# Fitting a minibinder to a Leviviricetes coat protein

The binder covers a patch of β-strands and adjoining loops on the target, a coat protein from Leviviricetes. Aromatic and aliphatic side chains share this surface with polar and charged ones. All structures and outcomes here come from computation, and none from experiment.

Target sequence: MSIPNPLVITVNSVAKNLPRINMDNYGSEYYFADTTESWRVKIRHSQESPGKDGVALDRHNVELTHVVYATGSAAAITTQVYTVLRDNPQFSTAVQLGYLQAALDTLVDATFAGYLFGWQS

Starting binder, 73 residues: SDKEEIITEEELQLFYQYYADAGYKIKVKPKDGKVIIILYRDPNGSSGKDYIIYEVSRNADGTYTLRIIKENQ

Computed backbone of the complex, before any changes:
Amino acid sequence: MSIPNPLVITVNSVAKNLPRINMDNYGSEYYFADTTESWRVKIRHSQESPGKDGVALDRHNVELTHVVYATGSAAAITTQVYTVLRDNPQFSTAVQLGYLQAALDTLVDATFAGYLFGWQS
Amino acid sequence: SDKEEIITEEELQLFYQYYADAGYKIKVKPKDGKVIIILYRDPNGSSGKDYIIYEVSRNADGTYTLRIIKENQ
Repeated sequence: MSIPNPLVITVNSVAKNLPRINMDNYGSEYYFADTTESWRVKIRHSQESPGKDGVALDRHNVELTHVVYATGSAAAITTQVYTVLRDNPQFSTAVQLGYLQAALDTLVDATFAGYLFGWQS
Repeated sequence: SDKEEIITEEELQLFYQYYADAGYKIKVKPKDGKVIIILYRDPNGSSGKDYIIYEVSRNADGTYTLRIIKENQ
């Protein structure tokens, strides 16, 4: 099983189909651009060097980048969302998924997100 | 002889997939309400000599006009 090509992301109820434009043993890049904007998803995997405790964490990075191109009256706008999971490979997949769900469920809650956009902490 | 082509958004998605599958590097540069798509690859393992440059504009009906503005193959 592998990540689909094209990768489909849904933005405000609109599906964006991102064809894979680059791939190697450690990651991939999915991309679509029209005349006004571009969408890019980069996926990267690595193993970190062991820390002082001798544990080498696995790193999974998913980066979504959206660019709205500059017009004569407005500068280009780049928006990015990074998700980085640094996981201990000794944990089960269920435990690892639990950590990811805990973080993302909080972030996508509309009330909490509103506090973030208002610079609350 | 006509170097212009009108395509749908779905066909533009397939355009990127086609050139990526053929080994091209893809650069997209916005320019004055249009985009310039630069496609290049090294067909023989040396630095890239194979390139095509498209200018892309959006039509009122939501389709795109693609025009080749430079190529070397």

The binder's helix lies across target N17, P19, I21, Y31, F32 and A33, while its strands reach toward target D34, T35 and Y69. Every swap is in the binder. Each mutant is built from and compared with the current lead, the best design so far.

## The strands beside the target's loops

What happens with V35→L and R58→K, in the third and fourth strands?

Prediction: Affinity is higher in the model. Binder V35 rests against target T35 and Y69, and the longer leucine keeps both while reaching target A33 and D34. Binder K58 only grazes target T35, where arginine sat closely. Fuller nonpolar coverage by leucine may explain the gain, though the swaps are not tested apart. This mutant becomes the current lead.

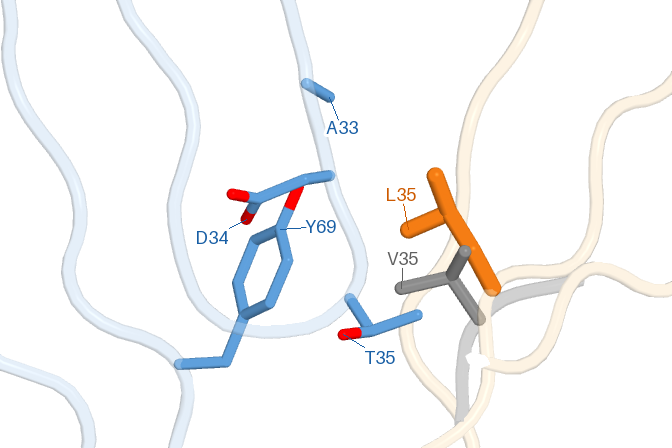
Binder V35→L beside target A33, D34, T35 and Y69, with the old side chain gray, the new one orange and target residues blue. Here and below, any dashes link polar atoms that lie close in one sampled model; the text follows the consensus of the predictions, so the two can differ.

## The helix and its neighboring strands

How does the binder respond to E9→Q and Y16→I in the helix, plus L35→E?

Prediction: It is much less likely to bind, by the model, and has no reliable pose. In the lead, binder E9 touches target F32, while binder Y16 lies against target P19, Y31, F32 and A33 and hydrogen-bonds to the A33 backbone. Isoleucine cannot supply that bond, and glutamate at 35 would bring a negative charge near target D34. Either could be costly.

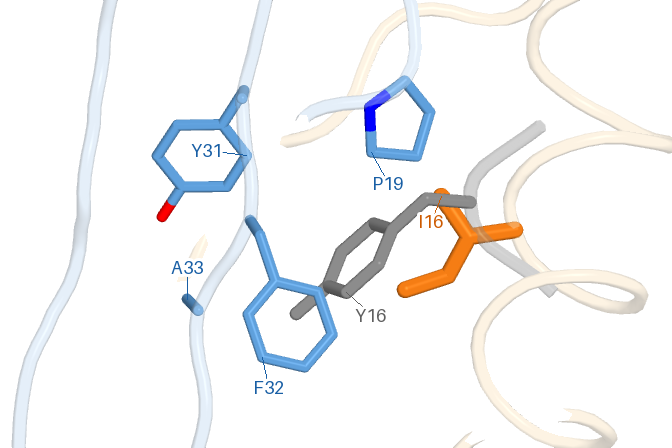
Binder Y16→I, overlaid on the lead's pose, with target P19, Y31, F32 and A33.

What about L12→E in the helix and V28→F in the second strand?

Prediction: Computed affinity is far lower, and the binder's placement becomes uncertain. Binder L12 normally leans on target F32, a ring better suited to a hydrocarbon partner than a carboxylate. Binder V28 meets target Y31, where phenylalanine may be too bulky.

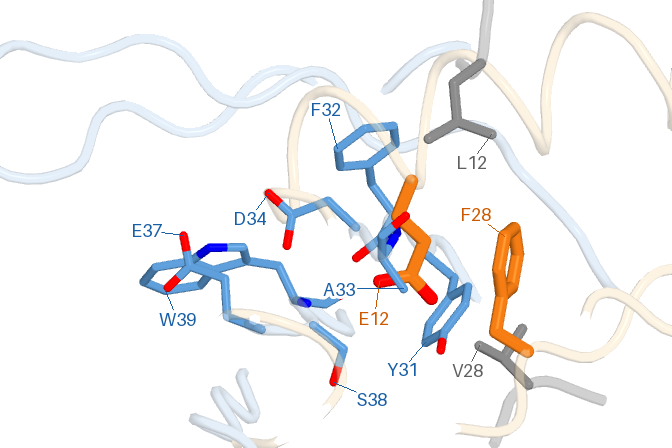
Binder V28→F and L12→E, overlaid on the lead's pose, near target Y31, F32, A33 and D34.

How does Q17→V in the helix fare alongside V28→W?

Prediction: The model makes binding much less likely. Binder W28 adds target I21 and A33 to its contact with Y31, but binder Y16 loses its packing against target Y31 and A33. Binder V17 only brushes target N5 and P19, and binder Q13 also loses P19. The large indole may gain its contacts at the helix's expense, and a new hydrogen bond from binder Y64 to target D34 does not compensate.

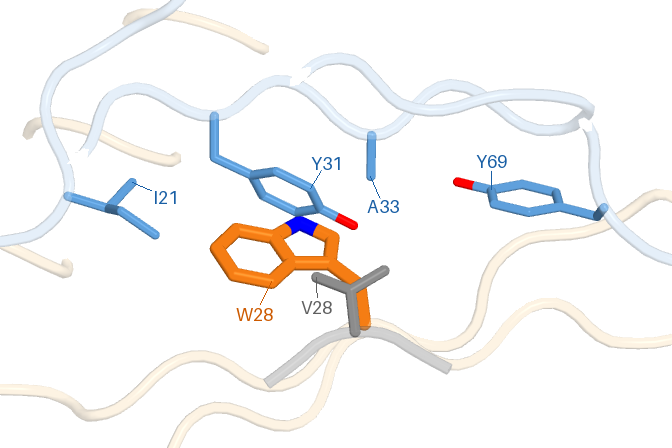
Binder V28→W among target I21, Y31, A33 and Y69.

What follows from P30→Y and V56→Q, in the second and fourth strands?

Prediction: Expected affinity is much lower, with no dependable arrangement of the chains. In the lead, binder P30 sits against target Y69, and binder V56 is only just within reach of target T35. Proline offers a compact ring and a constrained backbone, both of which tyrosine would give up. Glutamine may also suit the strand less well than valine.

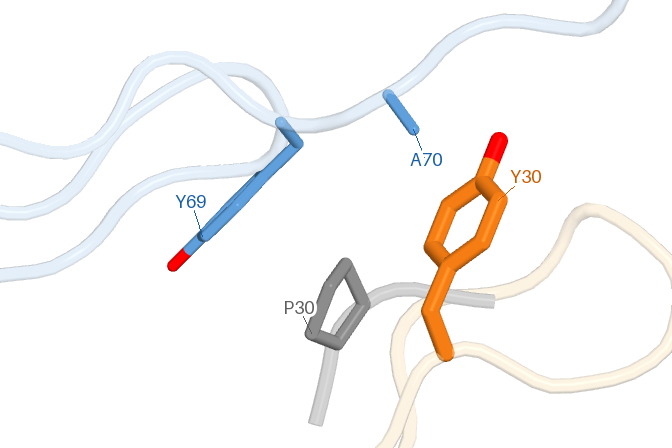
Binder P30→Y, overlaid on the lead's pose, beside target Y69 and A70.

What do the helix swaps Q17→M and A20→L do?

Prediction: This mutant is far less likely to bind, by the model, which cannot place it with confidence. Binder Q17 and A20 had met target P19 and I21, respectively. Greasier side chains seem a natural match for those partners, but leucine may need more room than position 20 offers.

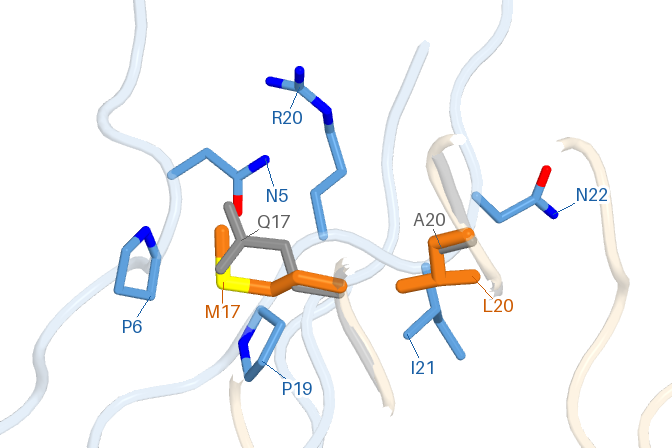
Binder A20→L and Q17→M, overlaid on the lead's pose, near target N5, P19, R20 and I21.

Where does Y16→K lead when joined by I26→L in the second strand?

Prediction: Modelled affinity is far lower, and no convincing pose emerges. Lysine would replace binder Y16's broad ring with a flexible, charged chain on the largely nonpolar patch around target F32. Leucine at 26 keeps the size of the isoleucine that touches target I21, so the lysine is the likelier culprit.

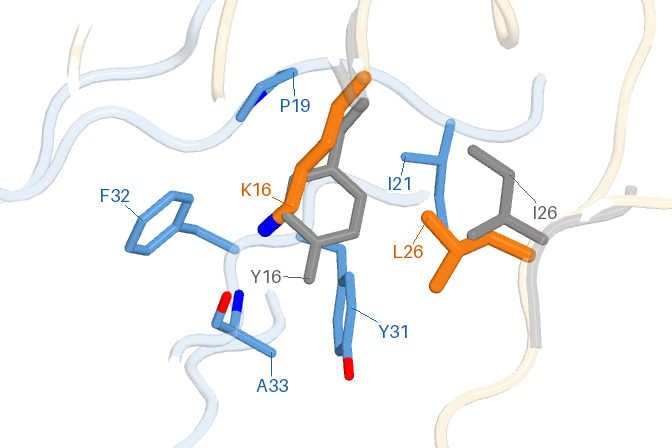
Binder Y16→K and I26→L, overlaid on the lead's pose, with target P19, I21, Y31, F32 and A33.

## Around target I21 and the D34–T35 loop

What comes of E9→F, K25→R in the second strand, and L35→F?

Prediction: Binding is much less likely, by the model, and the pose is unresolved. Phenylalanine at 9 could in principle stack on target F32, but at 35 its rigid ring may not fit between target A33, T35 and Y69. Binder K25 only skims target N22, and arginine keeps its charge.

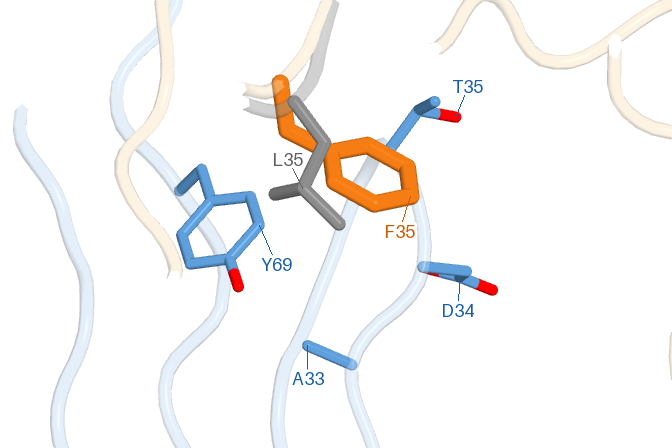
Binder L35→F, overlaid on the lead's pose, among target A33, D34, T35 and Y69.

How do L35→D and K58→Q affect the binder?

Prediction: They leave computed affinity much lower, without a trustworthy pose. Aspartate would trade binder L35's nonpolar packing for a charge near target D34, while glutamine removes a positive charge close to the same loop. Lost packing and charge repulsion are both plausible causes.

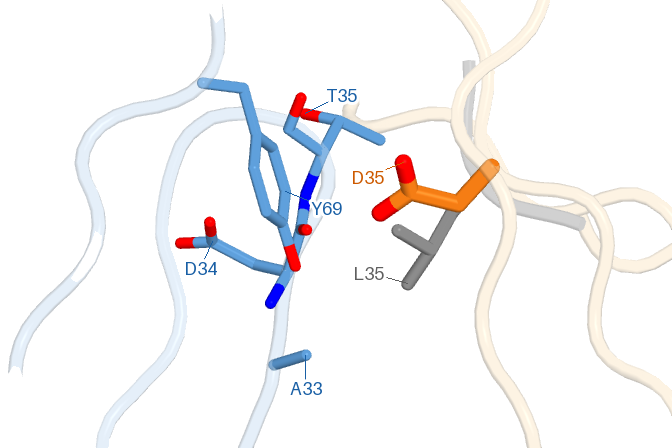
Binder L35→D, overlaid on the lead's pose, with target A33, D34, T35 and Y69.

What is the effect of A20→W with K58→E?

Prediction: Affinity is far lower in the model. Binder W20 spreads over target R20, I21, N22 and M23, and binder E58 hydrogen-bonds to target T35, yet binder Y16 loses its packing on target A33. The added contacts alone do not explain the result. Tryptophan may shift the helix, or glutamate may sit poorly near target D34.

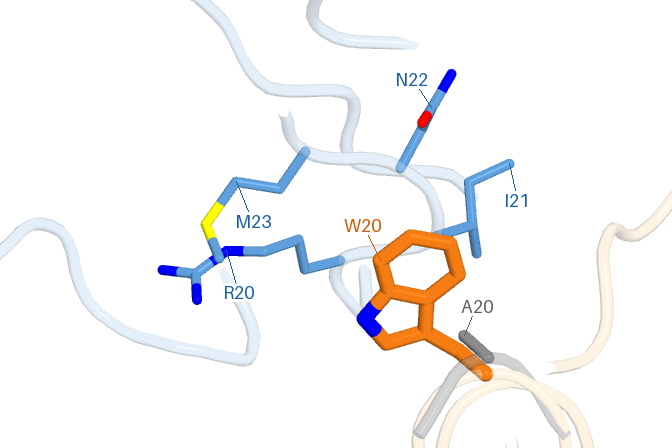
Binder A20→W against target R20, I21, N22 and M23.

What if Y16→R, A20→V and K25→Q come together?

Prediction: The model rates binding much less likely and settles on no clear pose. Arginine is unlikely to reproduce binder Y16's fit around target F32 and A33. Valine adds bulk facing target I21 and favors a helix less than alanine does. Binder position 25 has little contact to lose.

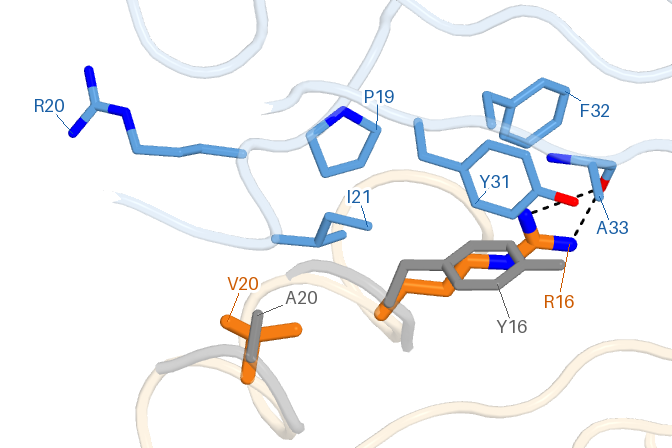
Binder Y16→R and A20→V near target P19, R20, I21, Y31, F32 and A33.

What results from pairing E9→Q with A20→G?

Prediction: The mutant is more likely to bind, by the model. Binder Q9 keeps the contact with target F32 without the charge, and binder G20 hardly meets target I21. Binder V28 moves from target Y31 to A33 and Y69, binder K58 forms a salt bridge with target D34, and binder Y16 and Q17 let go of target P19. Removing the methyl group may let the binder settle differently, though neither swap is isolated. This mutant is now the current lead.

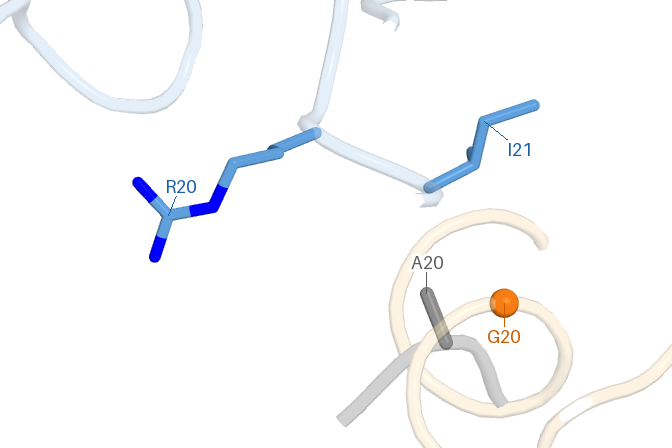
Binder A20→G beside target R20 and I21.

## The face around target F32 and A33

How does the lead take E10→D, Y16→K and L35→T?

Prediction: Expected affinity is much lower, and the pose cannot be trusted. Binder E10, in the helix, has no lasting contact with the target, so the other swaps are stronger suspects. Lysine again removes the ring that faces target F32, and the smaller, more polar threonine would cover less of target A33, T35 and Y69.

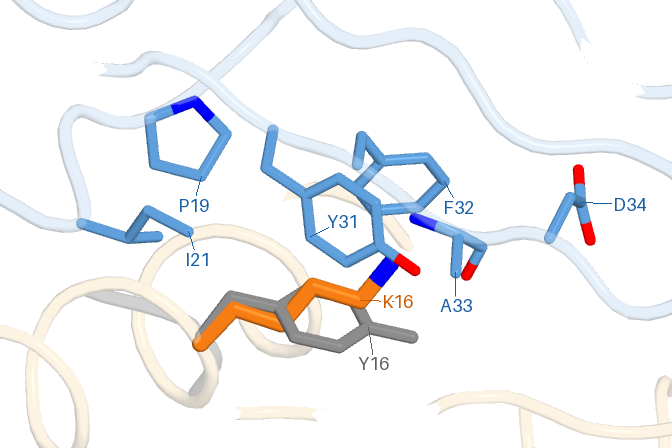
Binder Y16→K, overlaid on the lead's pose, near target Y31, F32, A33 and D34.

What happens with L12→I, Y16→F and K58→R?

Prediction: Binding becomes far less likely, by the model, with no firm placement. Each swap is chemically conservative, yet each alters a contact. Isoleucine changes the shape facing target F32, phenylalanine lacks the hydroxyl that presumably bonds to the target A33 backbone, and arginine changes the partner of target D34. Small mismatches may add up.

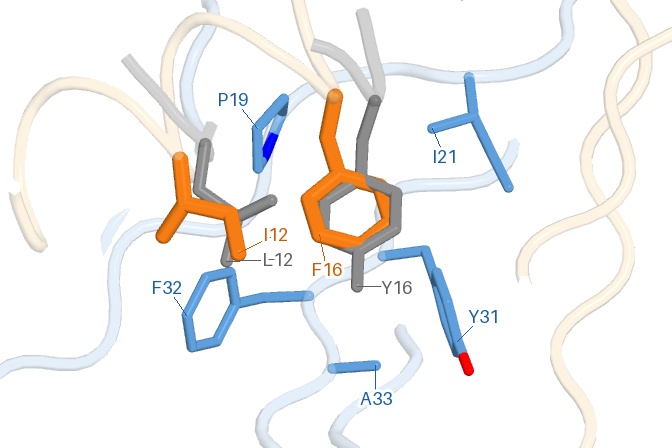
Binder Y16→F and L12→I with target P19, I21, Y31, F32 and A33.

What about G20→K with Y64→E in the fifth strand?

Prediction: Modelled affinity is far lower, and the complex is poorly defined. Lysine would put a long, positive chain near target I21 and R20. In the lead, binder Y64 rests on target D34 and hydrogen-bonds to it, whereas glutamate would probably repel it.

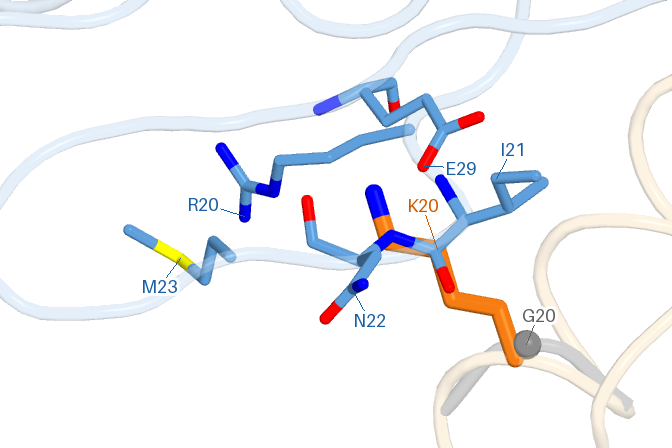
Binder G20→K, overlaid on the lead's pose, near target R20, I21, N22 and M23.

How does Y16→F fare with Q9→E?

Prediction: Computed affinity is lower. Binder E9 still touches target F32, and binder F16 keeps the packing on target Y31, F32 and A33, but the backbone hydrogen bond is gone. Target D34 also loses its salt bridge with binder K58 and its hydrogen bond with binder Y64. The tyrosine hydroxyl may help hold the binder in register, although the restored charge at 9 could contribute too.

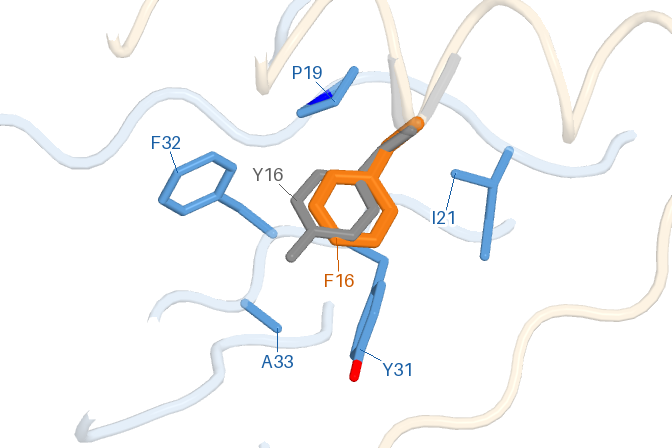
Binder Y16→F against target P19, I21, Y31, F32 and A33.

## Target R20 and Y69

What do Q17→N and D21→E in the helix do together with V28→I?

Prediction: The model finds this mutant more likely to bind. Binder N17 exchanges a hydrogen bond with target N5 for one with the backbone of target R20. Binder D21 only grazed target R20 and I21, whereas the longer E21 forms a salt bridge with R20. Binder I28 keeps valine's contacts with target A33 and Y69, and binder Y16 loses target Y31. The polar links to R20 may account for the gain, but the swaps share the credit, and all carry forward.

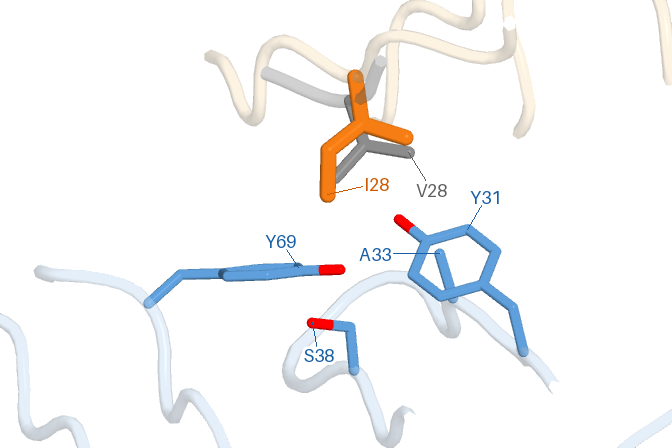
Binder V28→I with target Y31, A33, S38 and Y69.

## What this target asks of a binder

That mutant is the best overall, with a confidently modelled interface and far higher predicted affinity than the start. It carries E9→Q, Q17→N, A20→G, D21→E, V28→I, V35→L and R58→K.

Final binder: SDKEEIITQEELQLFYNYYGEAGYKIKIKPKDGKLIIILYRDPNGSSGKDYIIYEVSKNADGTYTLRIIKENQ

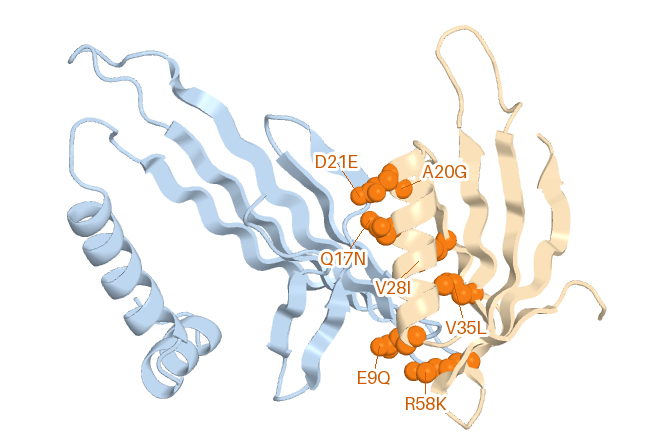
The final complex, with the target pale blue, the binder pale orange and side chains that differ from the start as orange spheres.

Because swaps always come in groups, the preferences at single positions are inferences. On the helix, the predictions favor binder Y16, with its ring on target F32 and A33 and its hydrogen bond to the A33 backbone. Binder Q9, L12 and Q13 complete the cover of F32. Position 20 appears to suit glycine or alanine, while binder N17 and E21 offer polar partners to target R20.

On the strands, the predictions favor compact nonpolar side chains: binder I26 against target I21, and binder I28, P30 and L35 around target A33, T35 and Y69. Target D34 is served by a positive charge from binder K58 and a hydrogen bond from binder Y64.

The model disfavors mutants that replace binder Y16 or L12, enlarge position 20, put aromatic rings at 28, 30 or 35, or bring acidic side chains near target D34. Extra contact from a bulky residue is no guarantee of higher predicted affinity.